# Designing a nanobody against a bacterial cytoplasmic protein

Target, a bacterial cytoplasmic protein: MDHSTPSRKELIELAHYRMPFGKYKGRLLYELPLPYLVWFRGKGFPPGKLGRNLQIVFGMKENGLEGMLARIRKEFPRQNP

Starting nanobody: QVQLQESGGGLVQPGGSLRLSCAASGSISSRFMMGWYRQTPGNQRELVATILYFGDTDYADSLKGRFTISRENAENTVYLQMNSLKPEDTAIYYCKYDPLRKTQPVPGYWGQGTQVTVSS

The predicted pose of the binder on its target:
Amino acid sequence: MDHSTPSRKELIELAHYRMPFGKYKGRLLYELPLPYLVWFRGKGFPPGKLGRNLQIVFGMKENGLEGMLARIRKEFPRQNP
Amino acid sequence: QVQLQESGGGLVQPGGSLRLSCAASGSISSRFMMGWYRQTPGNQRELVATILYFGDTDYADSLKGRFTISRENAENTVYLQMNSLKPEDTAIYYCKYDPLRKTQPVPGYWGQGTQVTVSS
């Protein structure tokens, strides 16, 4: 069982996840500029769920998959803020 | 230590078809993302198609309907079916494996590439 890679449910949750602080507070994580994510990588991603989500978003953007997260968000709209 | 071997490239007439294969071997802990990219001289590699561990696929918009990515169950092999080939599809096609780990990231792995040439 591979707990180190995101599940489909985790990707659905990620597609709705917003930056909780900083210059881009409130922006969807997959909409963060790549240079900002590069800065986080150099500094060290935060601990916990935010850091894991930033790492996944960084990897997906490097692979050209940010559009997949946008489609997931449309197909699975968040019911509850 | 993951190795990727592409096969199935070659010379084909416009309108023809090719099926590319990519076999992954080595220390594969996850098959989260496998995909195909292509590159022409002087340009960066561009996305062709990807498939996630649980089967979801994504394609470059311009290639929808002509190219299909697939994976056999429980195998470390992905395929790219290319139909209705055009001269602009001429490129080196690369397979990529990326575990997309949510902790301690590792780099993705690339194959050596296979040439596809579409020429009348």

All structures and binding effects here are computed estimates that experiments would need to confirm.

## Step 1

Problem. Will changing the binder's phenylalanine 54 to tryptophan, threonine 57 to isoleucine and aspartate 98 to tyrosine (numbered sequentially along the chain) let it engage the target more strongly?

Solution. Yes, far more strongly by prediction, so this becomes the running best. In the CDR2 loop, the larger Trp54 keeps target Arg8 and Leu11 and reaches Ile72, while Ile57 stays peripheral. In CDR3, Tyr98 trades a hydrogen bond to target Asn63 for one to the Gly59 backbone and lies against Gly59, Asn63 and Leu65. Added nonpolar contact plausibly helps, though no change is isolated.

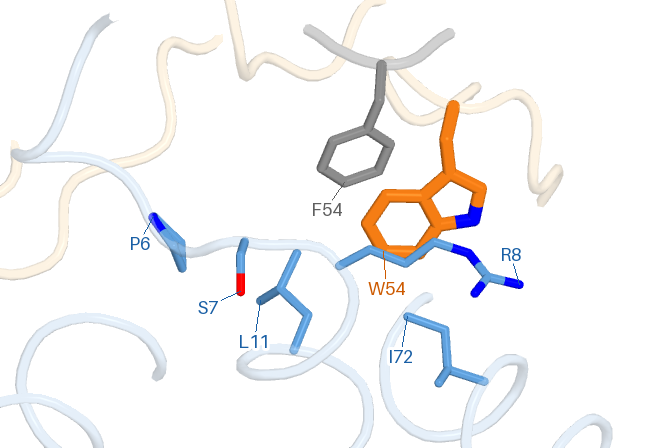
Phenylalanine 54 (gray) to tryptophan (orange), with target Arg8, Leu11 and Ile72 (blue). Throughout, dashed lines are the polar contacts of just the one model drawn; a bond that most other predictions lack is treated as absent in the text.

## Step 2

Problem. Should I expect serine 30 to isoleucine, tyrosine 53 to serine and aspartate 58 to lysine to leave binding intact, or change it?

Solution. Expect it to change, much for the worse, so the running best stands. In CDR2, Ser53 loses tyrosine's hydrogen bonds to the target backbone at Pro6 and Arg8, and reversing the charge at 58 removes a salt bridge to target Arg71. Either loss could matter. CDR1 position 30 remains marginal.

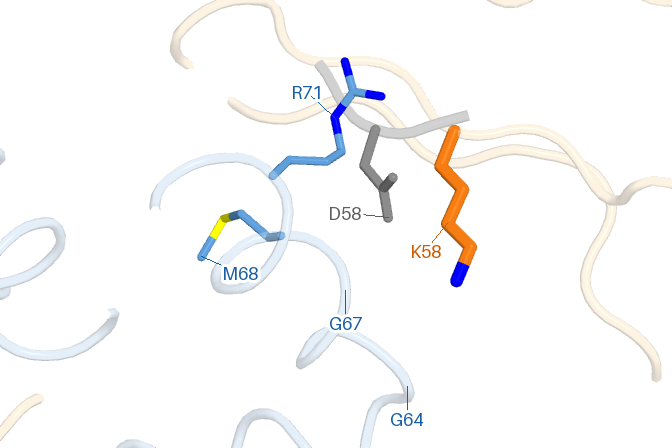
Aspartate 58 to lysine, with target Gly64, Met68 and Arg71.

## Step 3

Problem. Does tryptophan 54 to serine make the binder–target association less stable?

Solution. No, predicted stability is about the same, and the running best keeps Trp54. Serine retains target Arg8 but gives up Leu11 and Ile72. Binder Leu52 now reaches Leu11 and binder Asp56 forms a salt bridge with Arg8, which may compensate.

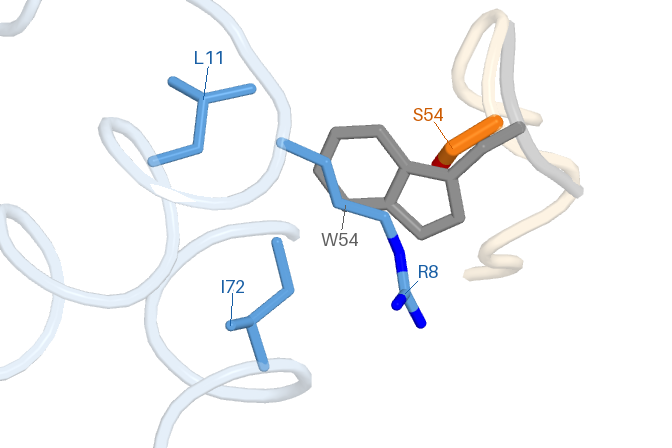
Tryptophan 54 to serine, with target Arg8, Leu11 and Ile72.

## Step 4

Problem. Will serine 30 to asparagine, tryptophan 54 to tyrosine and proline 105 to glycine strengthen the binder's hold?

Solution. No, the predicted hold is far weaker, and the changes are dropped. Asn30 makes no lasting contact, and Tyr54 keeps only target Arg8. In CDR3, Gly105 loses proline's packing against target Phe58 and Gly59. Since a similar loss at 54 is tolerated in step 3, suspicion falls on replacing rigid proline with flexible glycine.

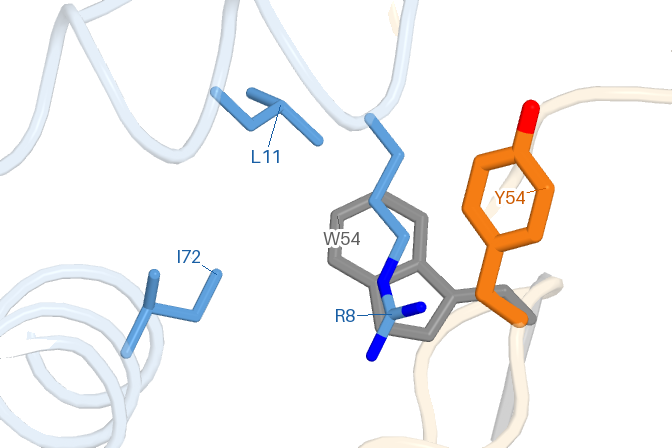
Tryptophan 54 to tyrosine, with target Arg8, Leu11 and Ile72.

## Step 5

Problem. Should I expect leucine 52 to arginine, aspartate 58 to serine and leucine 100 to isoleucine to preserve binding, or alter it?

Solution. Expect much worse binding; the running best stands. Beforehand, Leu52 rests on target Met68 and Ile72, Asp58 pairs with target Arg71, and Leu100 meets target Pro6 and Met60. The variant cannot be placed reliably, so its contacts are unknown, but charged arginine may suit leucine's greasy patch poorly.

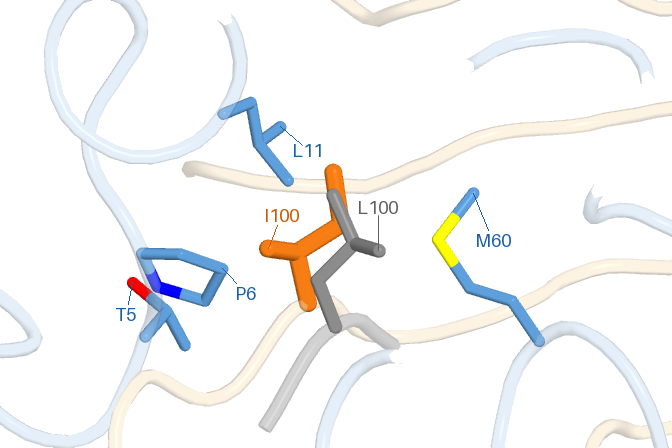
Leucine 100 to isoleucine, overlaid on the earlier pose, with target Pro6, Leu11 and Met60.

## Step 6

Problem. Does threonine 103 to tyrosine make the association less stable?

Solution. No, the modelled association becomes more stable, and this is the new running best. In CDR3, threonine touches only target Gln55, whereas tyrosine also reaches Arg52. An aromatic ring offers a broad surface for arginine's long side chain, a likely source of the gain. It comes despite binder Asp58 losing its salt bridge to target Arg71.

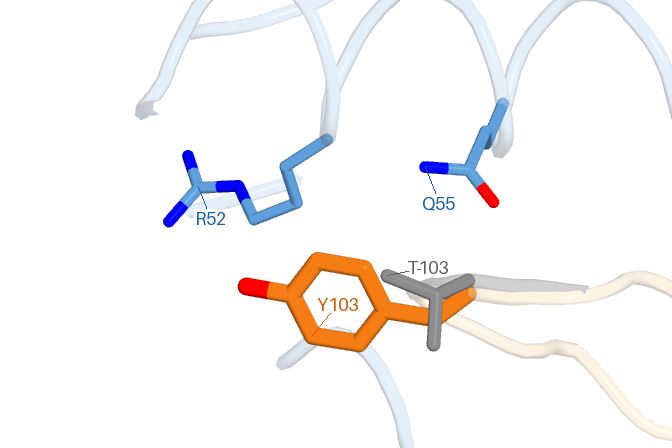
Threonine 103 to tyrosine, with target Arg52 and Gln55.

## Step 7

Problem. Will arginine 31 to valine, aspartate 58 to serine and tyrosine 98 to histidine let the binder engage more strongly?

Solution. No, far less strongly by prediction, so none is kept. Val31 in CDR1 loses arginine's hydrogen bonds to the target backbone at Asp2 and Thr5, and binder Tyr53 also loses its bonds to the target backbone. Ser58 still touches target Met68, while His98 hydrogen-bonds to target Asn63 instead of packing against it. The cost may be shared.

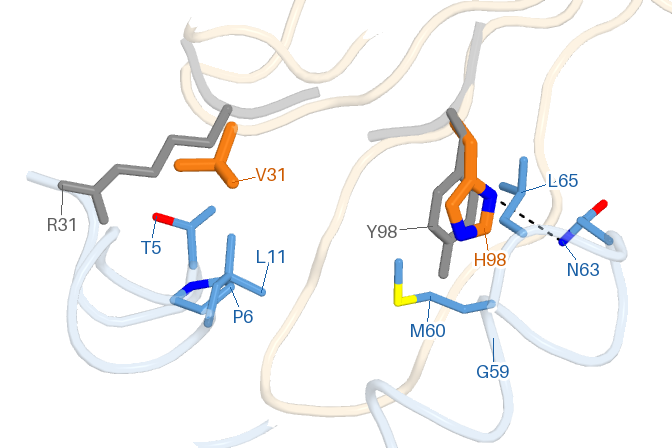
Tyrosine 98 to histidine and arginine 31 to valine, with target Thr5, Pro6, Gly59 and Asn63.

## Step 8

Problem. Should I expect proline 99 to valine to leave binding intact, or change it?

Solution. Expect a large change for the worse, so Pro99 stays. This CDR3 proline has no persistent target contact, and valine only grazes target Thr5, so direct contacts explain little. Proline restricts the backbone and may hold the loop in a useful shape.

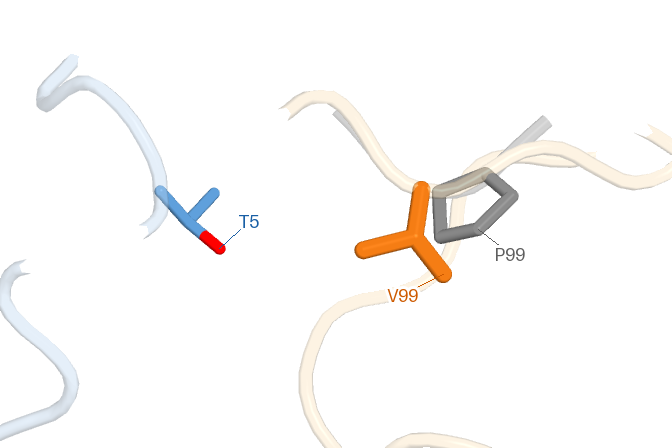
Proline 99 to valine, with target Thr5.

## Step 9

Problem. Do arginine 101 to leucine, lysine 102 to glutamine and glutamine 104 to serine destabilize the association?

Solution. Yes, predicted stability falls sharply, and the running best stands. In the unchanged CDR3, Arg101 only brushes the target, Lys102 lies along target His3 to Pro6 and pairs with Glu10, and the Gln104 backbone bonds to target Gln55. No trustworthy arrangement emerges for the variant, leaving the cause unresolved.

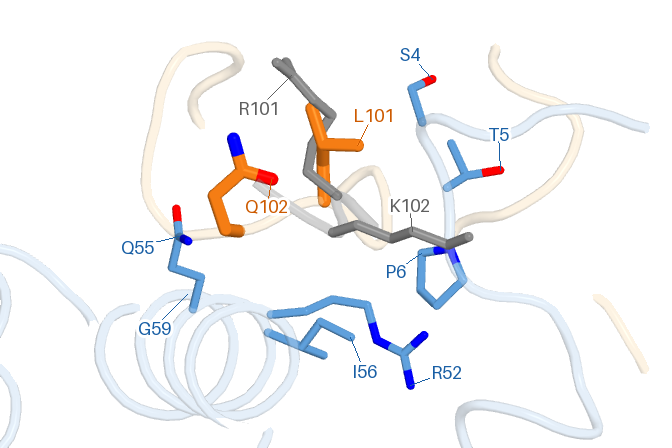
Lysine 102 to glutamine and arginine 101 to leucine, overlaid on the earlier pose, with target Ser4, Pro6 and Arg52.

## Step 10

Problem. Will threonine 50 to methionine, aspartate 56 to threonine and lysine 102 to alanine let the binder engage more strongly?

Solution. Yes, predicted binding is stronger, and all three join the running best. In CDR2, Met50 keeps threonine's contact with target Leu65. Thr56 replaces a negative charge near target Glu75 with a hydrogen bond to it, and also meets Met68 and Arg71. Ala102 gives up the salt bridge to target Glu10, but keeps the backbone bond to Ser4 and removes a positive charge beside Arg52. Relief of both repulsions plausibly contributes.

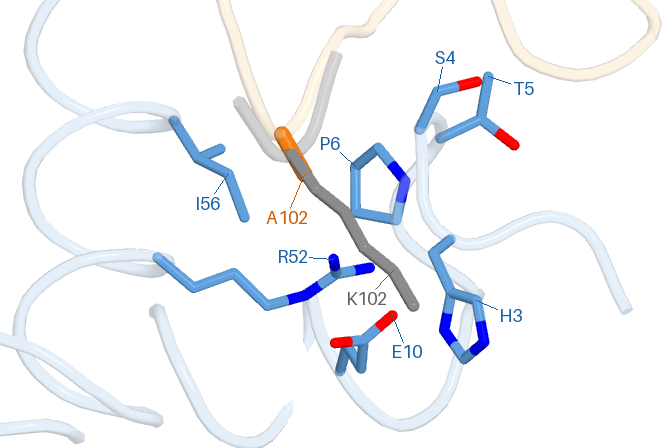
Lysine 102 to alanine, with target Ser4, Glu10, Arg52 and Ile56.

## Step 11

Problem. Should I expect isoleucine 57 to phenylalanine, leucine 100 to isoleucine and glycine 108 to arginine to preserve binding, or alter it?

Solution. Expect worse binding; none is kept. Phe57 remains peripheral, and Ile100 adds target Leu11 to leucine's contacts. Arg108 replaces glycine's backbone hydrogen bond to target Asn63 with one from its side chain, while binder Lys96 loses its bond to that residue. Disturbance around Asn63 may outweigh the added packing.

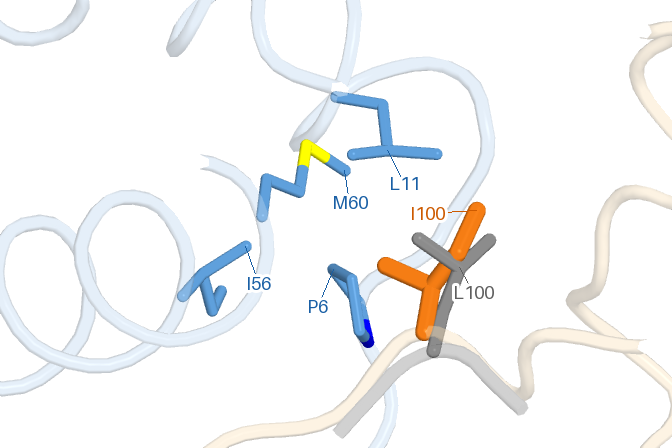
Leucine 100 to isoleucine, with target Pro6, Leu11 and Met60.

## Step 12

Problem. Do arginine 31 to tyrosine, alanine 102 to leucine and tyrosine 103 to valine make the association less stable?

Solution. Yes, much less stable in the model, so the running best stands. Tyr31 loses arginine's hydrogen bonds to target Thr5, and the short Val103 no longer reaches target Arg52. Leu102 preserves alanine's contacts. The loss at 103 fits step 6, though it may not be the only cause.

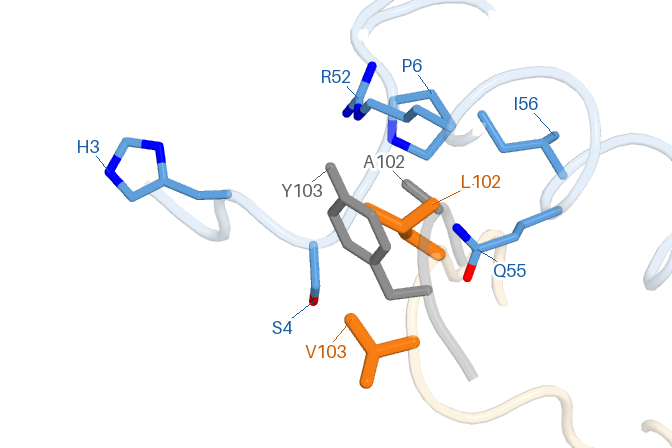
Alanine 102 to leucine and tyrosine 103 to valine, with target Ser4, Arg52 and Ile56.

## Step 13

Problem. Will proline 99 to valine, now made in the current running best, strengthen engagement?

Solution. No, predicted engagement is weaker, and proline stays. Valine again merely skims target Thr5, and binder Arg31 loses a hydrogen bond to that residue. A penalty in two backgrounds supports a structural role for proline.

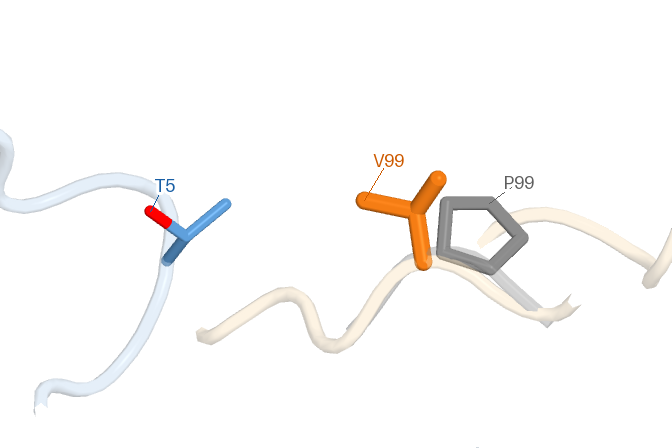
Proline 99 to valine, with target Thr5.

## Step 14

Problem. Should I expect tyrosine 98 to serine to leave binding intact, or change it?

Solution. Expect it to become far worse, so Tyr98 stays. Tyrosine bonds to the target's Gly59 backbone and covers Gly59, Met60, Asn63 and Leu65, whereas serine scarcely reaches Leu65. This lone change suggests that a hydroxyl is not enough without the ring's reach and surface.

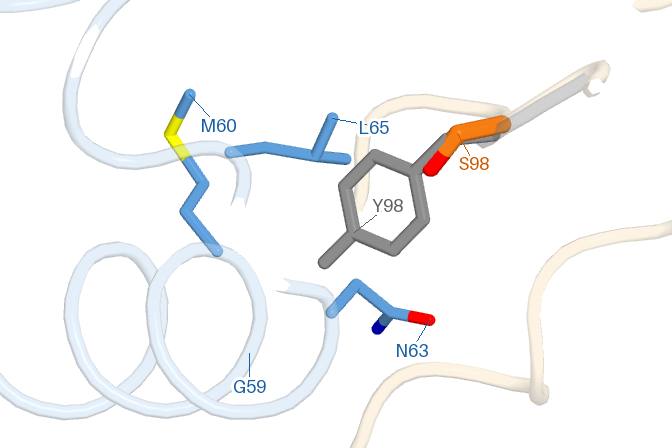
Tyrosine 98 to serine, with target Gly59, Met60, Asn63 and Leu65.

## Step 15

Problem. Do isoleucine 57 to threonine, tyrosine 98 to arginine and tyrosine 103 to glutamate destabilize the association?

Solution. Yes, computed stability drops greatly, and none is kept. Arg98 retains the bond to target Gly59 but not the ring's packing. Glu103 leaves target Arg52 for His3 and the similarly charged Asp2. Losing both aromatic contacts probably outweighs Thr57's new backbone bond to target Arg71.

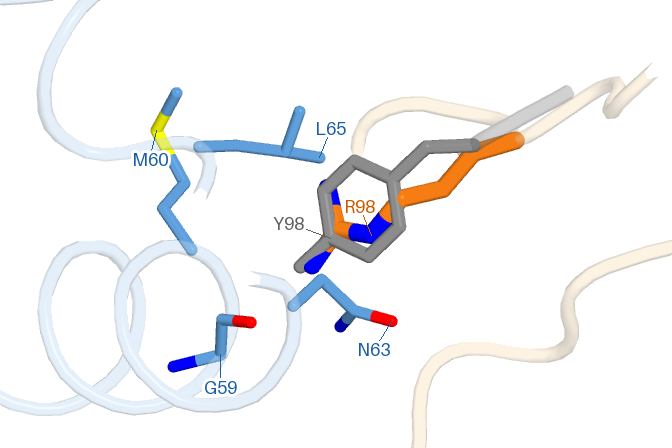
Tyrosine 98 to arginine, with target Gly59, Met60, Asn63 and Leu65.

## Step 16

Problem. Will arginine 31 to glutamine, leucine 100 to serine and proline 107 to glycine let the binder engage more strongly?

Solution. No, far less strongly by prediction; the running best stands. The binder shifts, with Gln31 and Gly107 making no lasting contact and Ser100 leaving target Pro6 and Met60 for Thr5. Binder Tyr98 also loses its bond to target Gly59. Removing a hydrophobic anchor while loosening CDR3 could explain the movement.

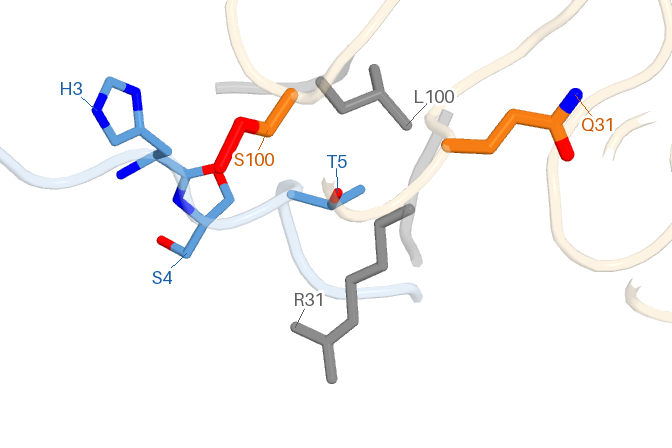
Leucine 100 to serine and arginine 31 to glutamine, with the old binder overlaid on the new pose beside target His3, Ser4 and Thr5.

## Step 17

Problem. Should I expect arginine 31 to glutamine, tyrosine 53 to glutamate and tryptophan 54 to phenylalanine to leave binding intact, or change it?

Solution. Expect it to stay roughly intact, with the running best unchanged. Gln31 trades bonds to target Thr5 for one to the Pro6 backbone, Glu53 loses the bond to target Arg8, and Phe54 exchanges target Ile72 for Phe76. Gains may offset losses. Tolerance of Gln31 here hints that the other changes drive step 16.

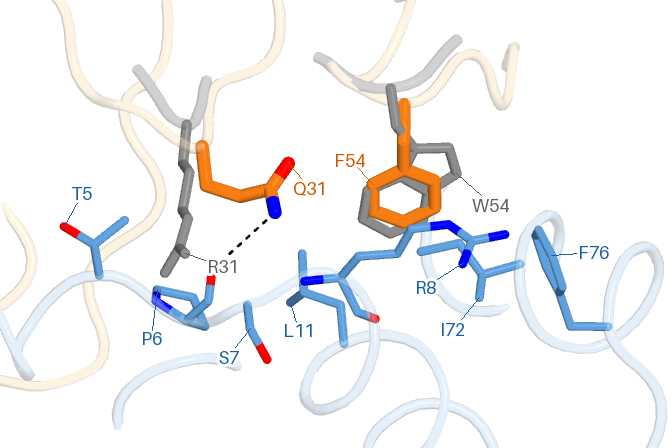
Arginine 31 to glutamine and tryptophan 54 to phenylalanine, with target Pro6, Leu11, Ile72 and Phe76.

## What this target wants from a binder

The overall best design carries the changes from steps 1, 6 and 10, and is predicted to bind far better than the starting nanobody.

Final sequence: QVQLQESGGGLVQPGGSLRLSCAASGSISSRFMMGWYRQTPGNQRELVAMILYWGTIDYADSLKGRFTISRENAENTVYLQMNSLKPEDTAIYYCKYYPLRAYQPVPGYWGQGTQVTVSS

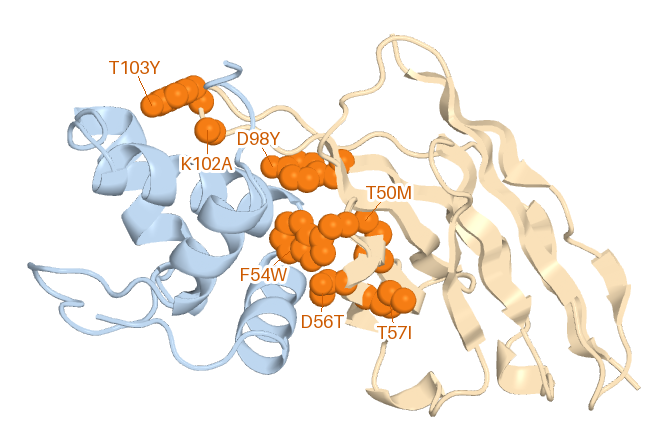
The final complex, with the target pale blue, the binder pale orange and side chains that differ from the start as orange spheres.

The predictions most clearly favor three CDR3 residues, each tested alone: Tyr98 across the target's Gly59 to Leu65 patch, Pro99 apparently shaping the loop, and Tyr103 against target Arg52. Combined changes also suggest keeping hydrophobic Leu100 against target Pro6 and Met60, and rigid Pro105 against target Phe58 and Gly59.

With the same caution, they favor nonpolar binder residues at 50 and 52 facing target Leu65, Met68 and Ile72, neutral Thr56 beside target Glu75, and small Ala102 beside target Arg52. Every variant replacing binder Asp58 fares badly, though always with other changes. Binder position 54 is more forgiving, and 31 and 53 tolerate at least one combined replacement.

The predictions argue against removing the aromatic rings at binder positions 98 and 103, replacing CDR3 prolines, putting charge on the nonpolar patches, and setting like charges beside target Arg52, Arg71 or Glu75.